# Antibody Fv variants against UPF0147 protein PF0239

The target was UPF0147 protein PF0239 from Pyrococcus furiosus: MIVEVVVMTNIEERINQIIQVLREQVVQDTAVPRNIRRAAEQAIEALQNKEKEPAVRAADAIAILEEISEDPNMPLHTRTIIWEVLGALEQIK

The starting Fv, numbered sequentially along each chain: VH: QVQLVQSGAEVKKPGASVKVSCKAFGYTSTKYAIHWVRQAPGQGLEWVGWIYMGDDIFNYAQKFQGRVTMTRDTSISTAYMELSRLRSDDTAVYYCARQGLRYRGRFIWGQGTMVTVSS VL: DIQMTQSPSSVSASVGDRVTIACRASESRLPLLNWYQQRPGKAPQLLIYADSNLQSGVPSRFSGSGSGTDFTLTINSLQPEDFATYYCQQFPRGVLTFGGGTKLEIK

Folding the sequences together gives this model.
Amino acid sequence: MIVEVVVMTNIEERINQIIQVLREQVVQDTAVPRNIRRAAEQAIEALQNKEKEPAVRAADAIAILEEISEDPNMPLHTRTIIWEVLGALEQIK
Amino acid sequence: QVQLVQSGAEVKKPGASVKVSCKAFGYTSTKYAIHWVRQAPGQGLEWVGWIYMGDDIFNYAQKFQGRVTMTRDTSISTAYMELSRLRSDDTAVYYCARQGLRYRGRFIWGQGTMVTVSS
Amino acid sequence: DIQMTQSPSSVSASVGDRVTIACRASESRLPLLNWYQQRPGKAPQLLIYADSNLQSGVPSRFSGSGSGTDFTLTINSLQPEDFATYYCQQFPRGVLTFGGGTKLEIK
């Protein structure tokens, strides 16, 4: 019970950190192309879907972000943010 | 099995340039970055920069801006680092390290290239 | 830029000891901190990735923990092959960043 609550809290905290990064550094950055900002919004929505297990939410967000990961119009700083986010999402089991 | 093989040791005089190569074997994808990291004798690891192999995107450490150029030849899976206006404190082992597009925290390192700068 | 401080810079220990190495980041980032072991004359080798995940082939006596700004590498029951230098590493904002290293020496 307490161990399970602590583990779930840690996983949800990691998801919230990822959401915060996507929101603050991609969605809210108007220098980022609209399609990339929209993909970040969709990834956030997938991560917030509490009806699904954390691993499923992470897999859905990965699929969304991978679709735009090779976009030639992505700014350098945004590309490295997406790399970090994908790496963090891959750790959520 | 992915392996990175670097060019051989170099001895240079101050003011010269050096170009180190890093060839990837066992992999045909270009969806990775090559980092360059150096280590002076008895010192820690110092990042120089990276280049993305799938696109000509790069990022250099501020300390090396204006002296370093990173290039790639994807036809032979090779990255290059050129450091100009060498000085004695550029003496170090220069490593290349591979980072995949999807970050997993798993870098594959080359064997290192010793660059000695002496008069 | 994010700074990472390792402590101690060196530690002297005996085979069988438990050793703890700390890494402190100047700001909190995504949980993607790595630990490397480097033996003299060799390239660094990955031990721990993404804070606490053990790399394949690394003995279970190695473990990583921590979050936010404070991270720890623990080595239980030191073996002779564990005497090396250890580095923490992150990739904040597209900048590959290393701690200063911790040299683990035999007492």
């Amino acid at each position: 019970m307490i161990v399970e609550v602590v583990v779930m809290t840690n996983i949800e905290e990691r998801i919230n950190q990822i959401i915060q990064v996507l929101r603050e550094q991609v969605v809210q950055d108007t220098a980022v192309p609209r399609n990339i900002r929209r993909a970040a919004e969709q990834a956030i929505e997938a991560l917030q879907n509490k009806e699904k297990e954390p691993a499923v939410r992470a897999a859905d967000a990965i699929a969304i972000l991978e679709e735009i990961s090779e976009d030639p119009n992505m700014p350098l700083h945004t590309r490295t943010i997406i790399w970090e986010v994908l790496g963090a999402l891959e750790q959520i089991k | 099995q992915v392996q990175l093989v670097q060019s051989g040791a170099e001895v240079k005089k101050p003011g010269a340039s050096v170009k180190v190569s890093c060839k990837a074997f066992g992999y045909t994808s270009t969806k990775y970055a090559i980092h360059w990291v150096r280590q002076a004798p008895g010192q820690g690891l110092e990042w120089v920069g990276w280049i993305y192999m799938g696109d000509d995107i790069f990022n250099y450490a501020q300390k090396f801006q204006g002296r370093v150029t990173m290039t790639r030849d994807t036809s032979i899976s090779t990255a290059y680092m050129e450091l100009s206006r060498l000085r004695s404190d550029d003496t170090a082992v220069y490593y290349c390290a591979r980072q995949g597009l999807r970050y997993r925290g798993r870098f594959i390192w080359g064997q290192g290239t010793m660059v000695t700068v002496s008069s | 830029d994010i700074q990472m401080t390792q402590s101690p810079s060196s530690v002297s220990a005996s085979v069988g000891d438990r050793v703890t190495i700390a890494c402190r980041a100047s700001e909190s980032r995504l949980p993607l901190l790595n630990w490397y072991q480097q033996r003299p004359g060799k390239a660094p080798q990955l031990l721990i990735y993404a804070d606490s995940n053990l790399q394949s082939g690394v003995p279970s006596r190695f473990s990583g923990s921590g979050s936010g700004t404070d991270f720890t590498l623990t080595i239980n029951s030191l073996q002779p092959e564990d005497f090396a230098t250890y580095y923490c590493q992150q990739f904040p904002r597209g900048v590959l960043t290393f701690g200063g290293g911790t040299k683990l020496e035999i007492k």

All structures and outcomes here were computed, and none was checked by experiment.

1. The first candidate carried light L30→S and P92→Y. Light L30 sat against target Q17, I18, V21, E84, V85 and A88, while light P92 only grazed target E84. The prediction was that introducing the pair would sharply lower binding. The complex could not be modelled reliably, so there were no new contacts to read. Serine was probably too small and polar for that largely hydrophobic patch, though the tyrosine may also have disturbed CDR-L3. Both mutations were dropped.

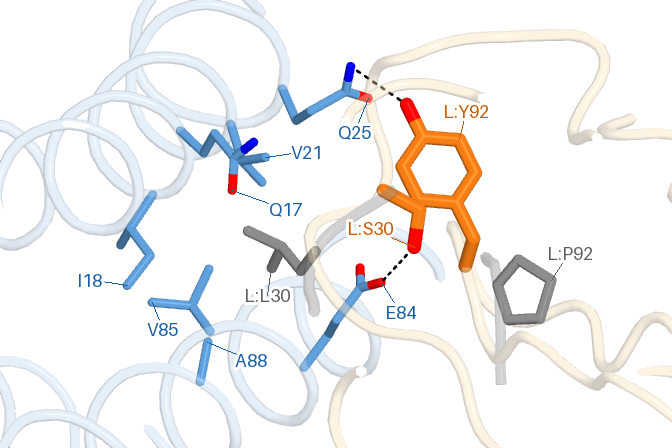
Light L30→S and P92→Y near target Q17, I18, V21, E84, V85 and A88, with old side chains gray, new ones orange and target residues blue. In every panel, a dashed line is a polar contact in that particular model; the discussion ignores those that don't recur across predictions.

2. Light L30→I, on the same patch, came with light P31→A, where the proline had rested on target R14. Introducing these into the binder increased its predicted affinity. The isoleucine kept most of the patch and its backbone hydrogen-bonded to target R14, while the alanine lay against target E84. Removing the proline may have let CDR-L1 settle while keeping its aliphatic anchor, but the two effects could not be separated. This became the best design so far.

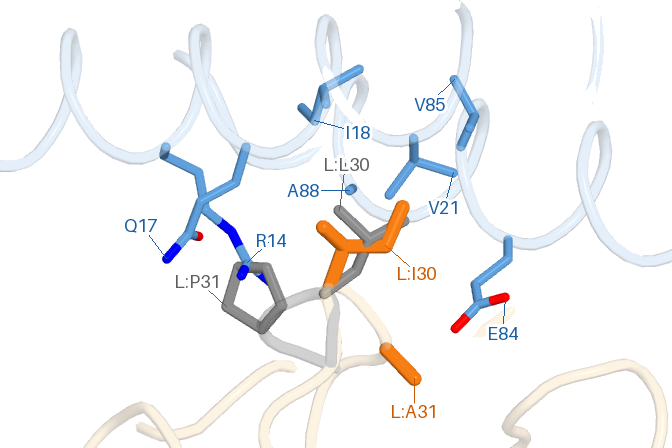
Light L30→I and P31→A with target R14, Q17, V21, E84, V85 and A88.

3. Next came heavy Y103→Q and light L32→Y. The old tyrosine bonded to target E90 through its backbone, and the leucine covered target G87 and Q91. What came out was a decline in computed binding. The glutamine kept the backbone bond, and the new tyrosine reached target R14, A88 and Q91, hydrogen-bonding to the first. Heavy R104, however, lost its salt bridge to target E90. The larger ring may have shifted the fit, and neither mutation was kept.

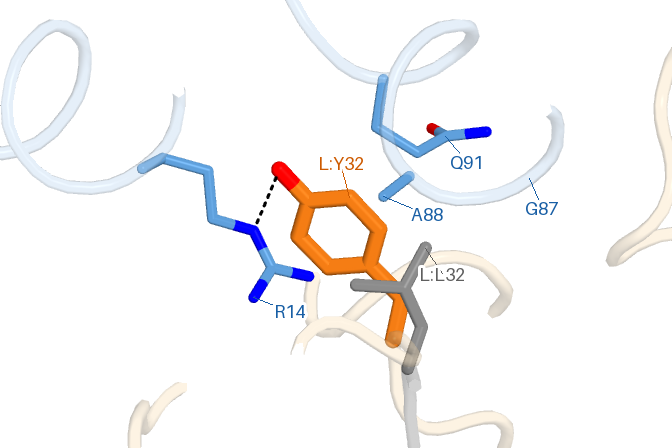
Light L32→Y among target R14, G87, A88 and Q91.

4. Light L32→K replaced the same leucine, and light R93→T replaced an arginine that just brushed target T80 and E84. Introducing both was predicted to lower binding greatly, and no dependable arrangement of the complex emerged. A charge may have been costly where leucine had lain on an uncharged stretch of helix, but the threonine could not be cleared. The second candidate remained the best design so far.

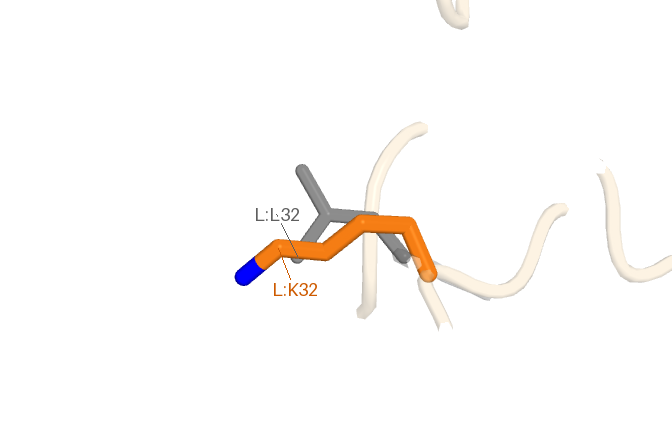
Light L32→K, with the old binder superposed on the new pose and no target residue near enough to draw.

5. Heavy G54→N added a side chain where there had been no consistent target contact, and light R29→S removed an arginine that formed a salt bridge with target E84. Introducing them increased the modelled affinity. The asparagine hydrogen-bonded to target E70, and neighbouring heavy D55 gained a salt bridge to target R79, while the serine hardly reached target E84. A better-anchored CDR-H2 plausibly outweighed the lost ion pair, although neither mutation was tried alone. Both were carried forward.

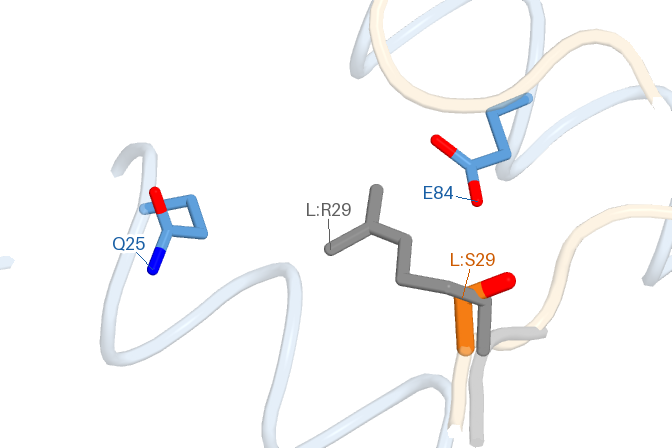
Light R29→S beside target Q25 and E84.

6. Heavy R104→A was paired with light L32→Y. The arginine had run along target W83, L86 and G87 and paired with target E90, and the leucine had sat by target G87 and Q91. The result was a steep decline in predicted binding. The alanine made only glancing contact. The tyrosine bonded to the backbone of target G87, but light A50 and N53 lost contacts with target Q91. Since this tyrosine had appeared in a milder loss before, stripping the CDR-H3 side chain from the helix probably added to the damage. The pair was discarded.

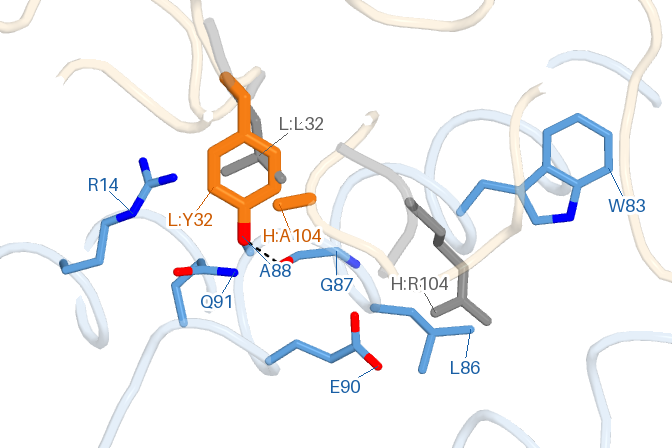
Light L32→Y and heavy R104→A with target W83, L86, G87, E90 and Q91.

7. Heavy Y52→R and N54→K replaced two hydrogen-bond partners of target E70, and the tyrosine had also leaned on target E70 and W83. The calculation was that introducing them would lower binding substantially. The lysine formed a salt bridge with target E70, but the arginine, although still against target W83, put its positive charge near target R79. That repulsion and the loss of the tyrosine's bond seemed the likelier causes. Neither mutation was retained.

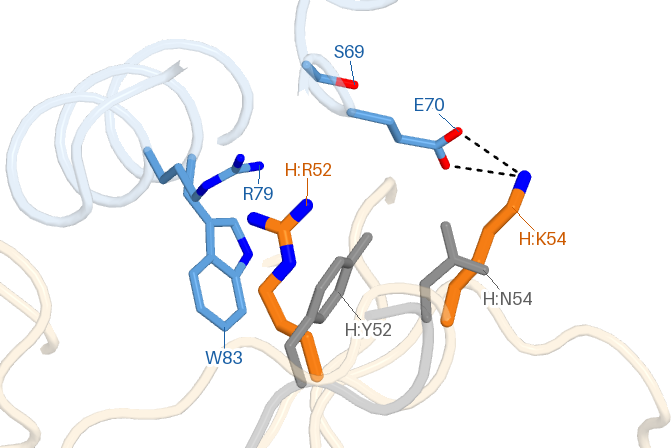
Heavy Y52→R and N54→K facing target S69, E70, R79 and W83.

8. Light S29→Y and I30→W enlarged a serine at the fringe of target E84 and the isoleucine on target Q17, V21, E84, V85 and A88. Introducing the two rings decreased the expected affinity. Tryptophan covered the same residues and tyrosine stayed peripheral, while light A31 lost its backbone bond to target E84 and light L32 came off target G87. The bulk apparently displaced its neighbours for little return, and the fifth candidate stayed in place.

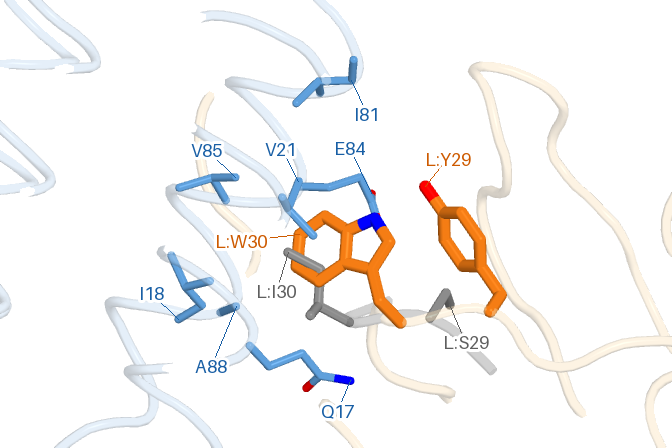
Light I30→W and S29→Y near target Q17, V21, E84, V85 and A88.

9. Heavy I57→L changed a residue lying on target R79 and W83, and light A31→S changed one whose backbone bonded to target E84. Together they gave no real shift in predicted binding. The leucine traded target W83 for L76 while keeping R79, and the serine preserved the backbone bond. These looked like even exchanges between similar side chains, and neither was adopted here.

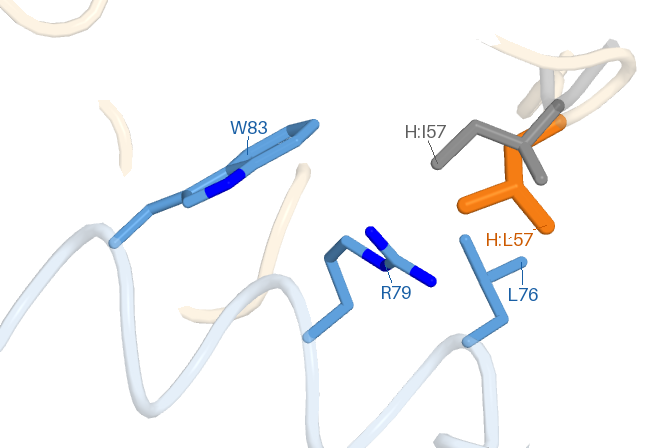
Heavy I57→L with target L76, R79 and W83.

10. Light A31→K and R93→T altered two residues that held target E84 through their backbones. Introducing them was computed to lower binding. The lysine made a salt bridge to that glutamate and the threonine added a hydrogen bond, but heavy W50 slipped off target T80, heavy I57 off target W83 and light I30 off target E84. Polar contacts compete with water, so these may not have repaid the lost packing. The best design so far was unchanged.

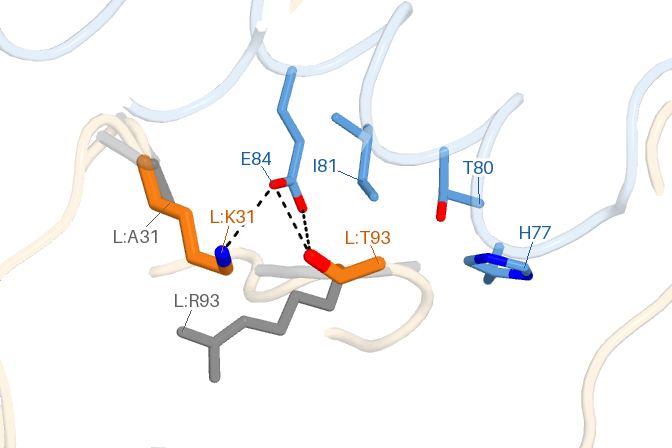
Light R93→T and A31→K alongside target H77, T80, I81 and E84.

11. Heavy R104→H replaced the arginine spanning target W83, L86, G87 and E90, and light A50→S replaced an alanine touching target Q91. Introducing these left the modelled affinity essentially unchanged. Histidine stayed on target L86 and G87 without the salt bridge, and serine gained a hydrogen bond to target Q91. Contact with the helix may have mattered more than charge at heavy 104, unless the serine was compensating. The pair was not taken further.

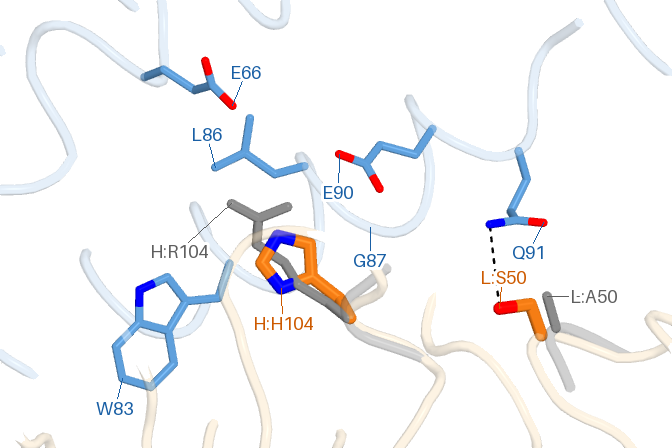
Heavy R104→H and light A50→S with target W83, L86, G87, E90 and Q91.

12. Heavy I57→L, at the contact with target R79 and W83, returned with heavy G105→N, at a glycine with no regular target partner. The outcome was an improvement in predicted binding. Leucine again lay on target L76 and R79, and asparagine merely skimmed target G87. Nearby, heavy R102 settled against target I62 and E66, and heavy R104 bonded to the backbone of target W83. Because the leucine had earlier been part of a neutral pair, the asparagine may have helped indirectly by reshaping CDR-H3. This became the best design so far.

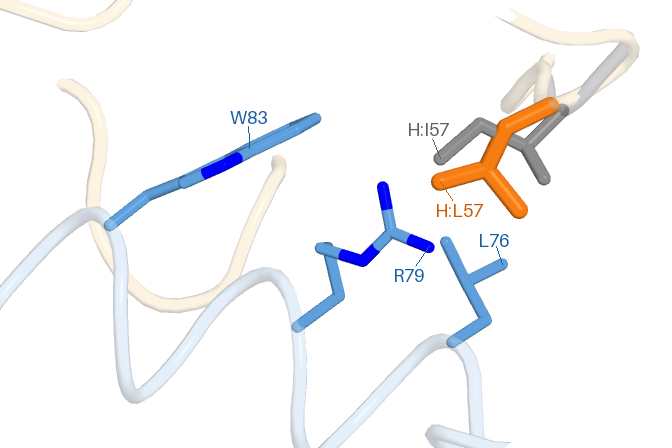
Heavy I57→L beside target L76, R79 and W83.

13. Heavy L101→K replaced a leucine resting on target S69, and light N53→H replaced a hydrogen-bond partner of target Q91. The prediction was that introducing them would leave binding about intact. Lysine formed a salt bridge with target E66, but histidine scarcely reached target Q91, and heavy R102 lost its packing against target I62 and E66. Gains and losses presumably cancelled, and neither mutation was kept.

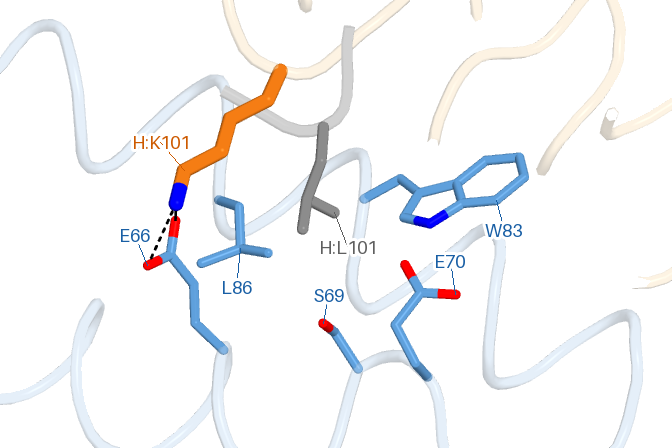
Heavy L101→K among target E66, S69, E70, W83 and L86.

14. Heavy K31→Y and light G94→Q changed a lysine lying against target E70 and a glycine just within reach of target T80. Introducing them greatly decreased the computed affinity. Tyrosine kept the lysine's contact, and glutamine pressed against target T80 and bonded to its backbone. Meanwhile heavy W50 lost target L76 and W83, and heavy Y52 lost its bond to target E70. The added bulk may have levered CDR-H2 out of position, and both mutations were dropped.

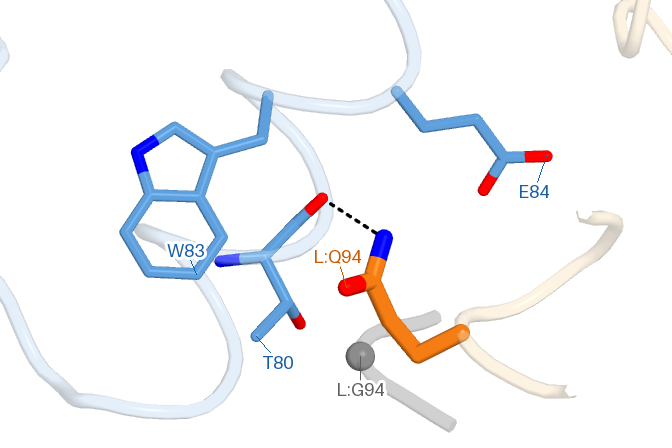
Light G94→Q next to target T80, W83 and E84.

15. Heavy K31→N, again at the lysine on target E70, came with light P92→H, at the proline on the edge of target E84. What followed was a decline in expected binding. Each new side chain hydrogen-bonded to its nearby glutamate, yet heavy Y52 and N54 both lost their bonds to target E70. The new asparagine may have competed for a carboxylate that was already well served, though losing the proline could also have hurt. The pair was set aside.

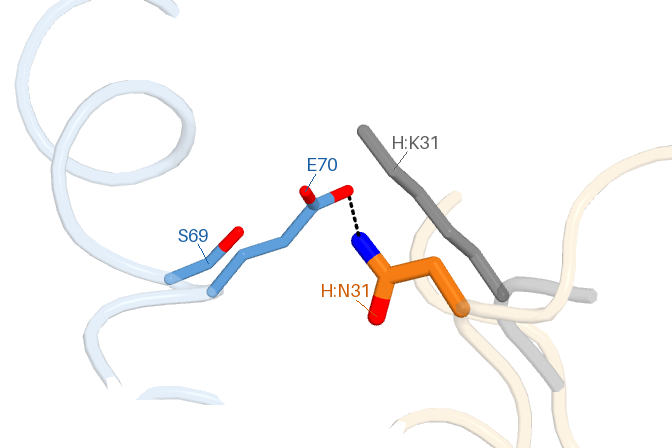
Heavy K31→N near target S69 and E70.

16. Heavy N54→R replaced the asparagine bonded to target E70, and heavy R104→N replaced the arginine then lying on target W83 and G87. Introducing both was predicted to leave binding much as it was. The new arginine formed a salt bridge with target E70, and the new asparagine kept the bond to the backbone of target W83. Each seemed to preserve enough of its predecessor's role, but neither was adopted.

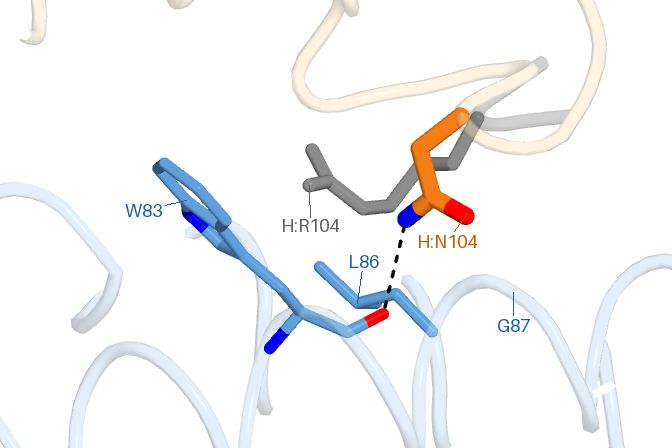
Heavy R104→N with target W83, L86 and G87.

The best design overall was the twelfth candidate, carrying heavy G54→N, I57→L and G105→N with light R29→S, L30→I and P31→A. It was predicted to bind far better than the start, and its interface was modelled with confidence.

Its sequence: VH: QVQLVQSGAEVKKPGASVKVSCKAFGYTSTKYAIHWVRQAPGQGLEWVGWIYMNDDLFNYAQKFQGRVTMTRDTSISTAYMELSRLRSDDTAVYYCARQGLRYRNRFIWGQGTMVTVSS VL: DIQMTQSPSSVSASVGDRVTIACRASESSIALLNWYQQRPGKAPQLLIYADSNLQSGVPSRFSGSGSGTDFTLTINSLQPEDFATYYCQQFPRGVLTFGGGTKLEIK

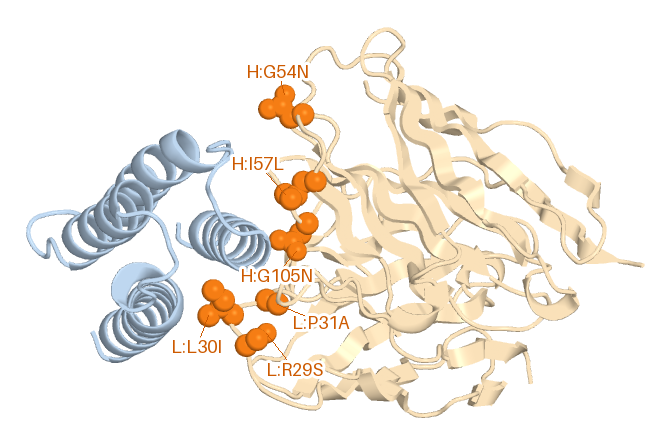
The whole final complex, with the target pale blue, the binder pale orange and the side chains that differ from the start as orange spheres.

On the light chain, the predictions favored an aliphatic residue at 30 for the patch around target V21, V85 and A88, with small neighbours at 29 and 31. They also favored leucine at light 32, which met target Q91 together with a small residue at light 50 and a polar one at light 53.

On the heavy chain, they favored aromatic W50 and Y52 around target W83, and an aliphatic residue at 57 near target R79, which also paired with heavy D55. Target E70 was served by heavy K31, Y52 and a hydrogen-bond donor at 54. In CDR-H3, heavy R102 bridged target E66 and E90, while heavy 104 appeared to need a side chain that reached the helix, whether arginine, histidine or asparagine.

Since mutations came in pairs, the warnings were inferences too. The predictions went against serine at light 30, large rings or added lysines in CDR-L1, arginine at heavy 52 and alanine at heavy 104, and against every candidate that altered light 92 to 94 or heavy K31. New polar contacts were generally not favored when they cost CDR-H2 its existing hold on the target.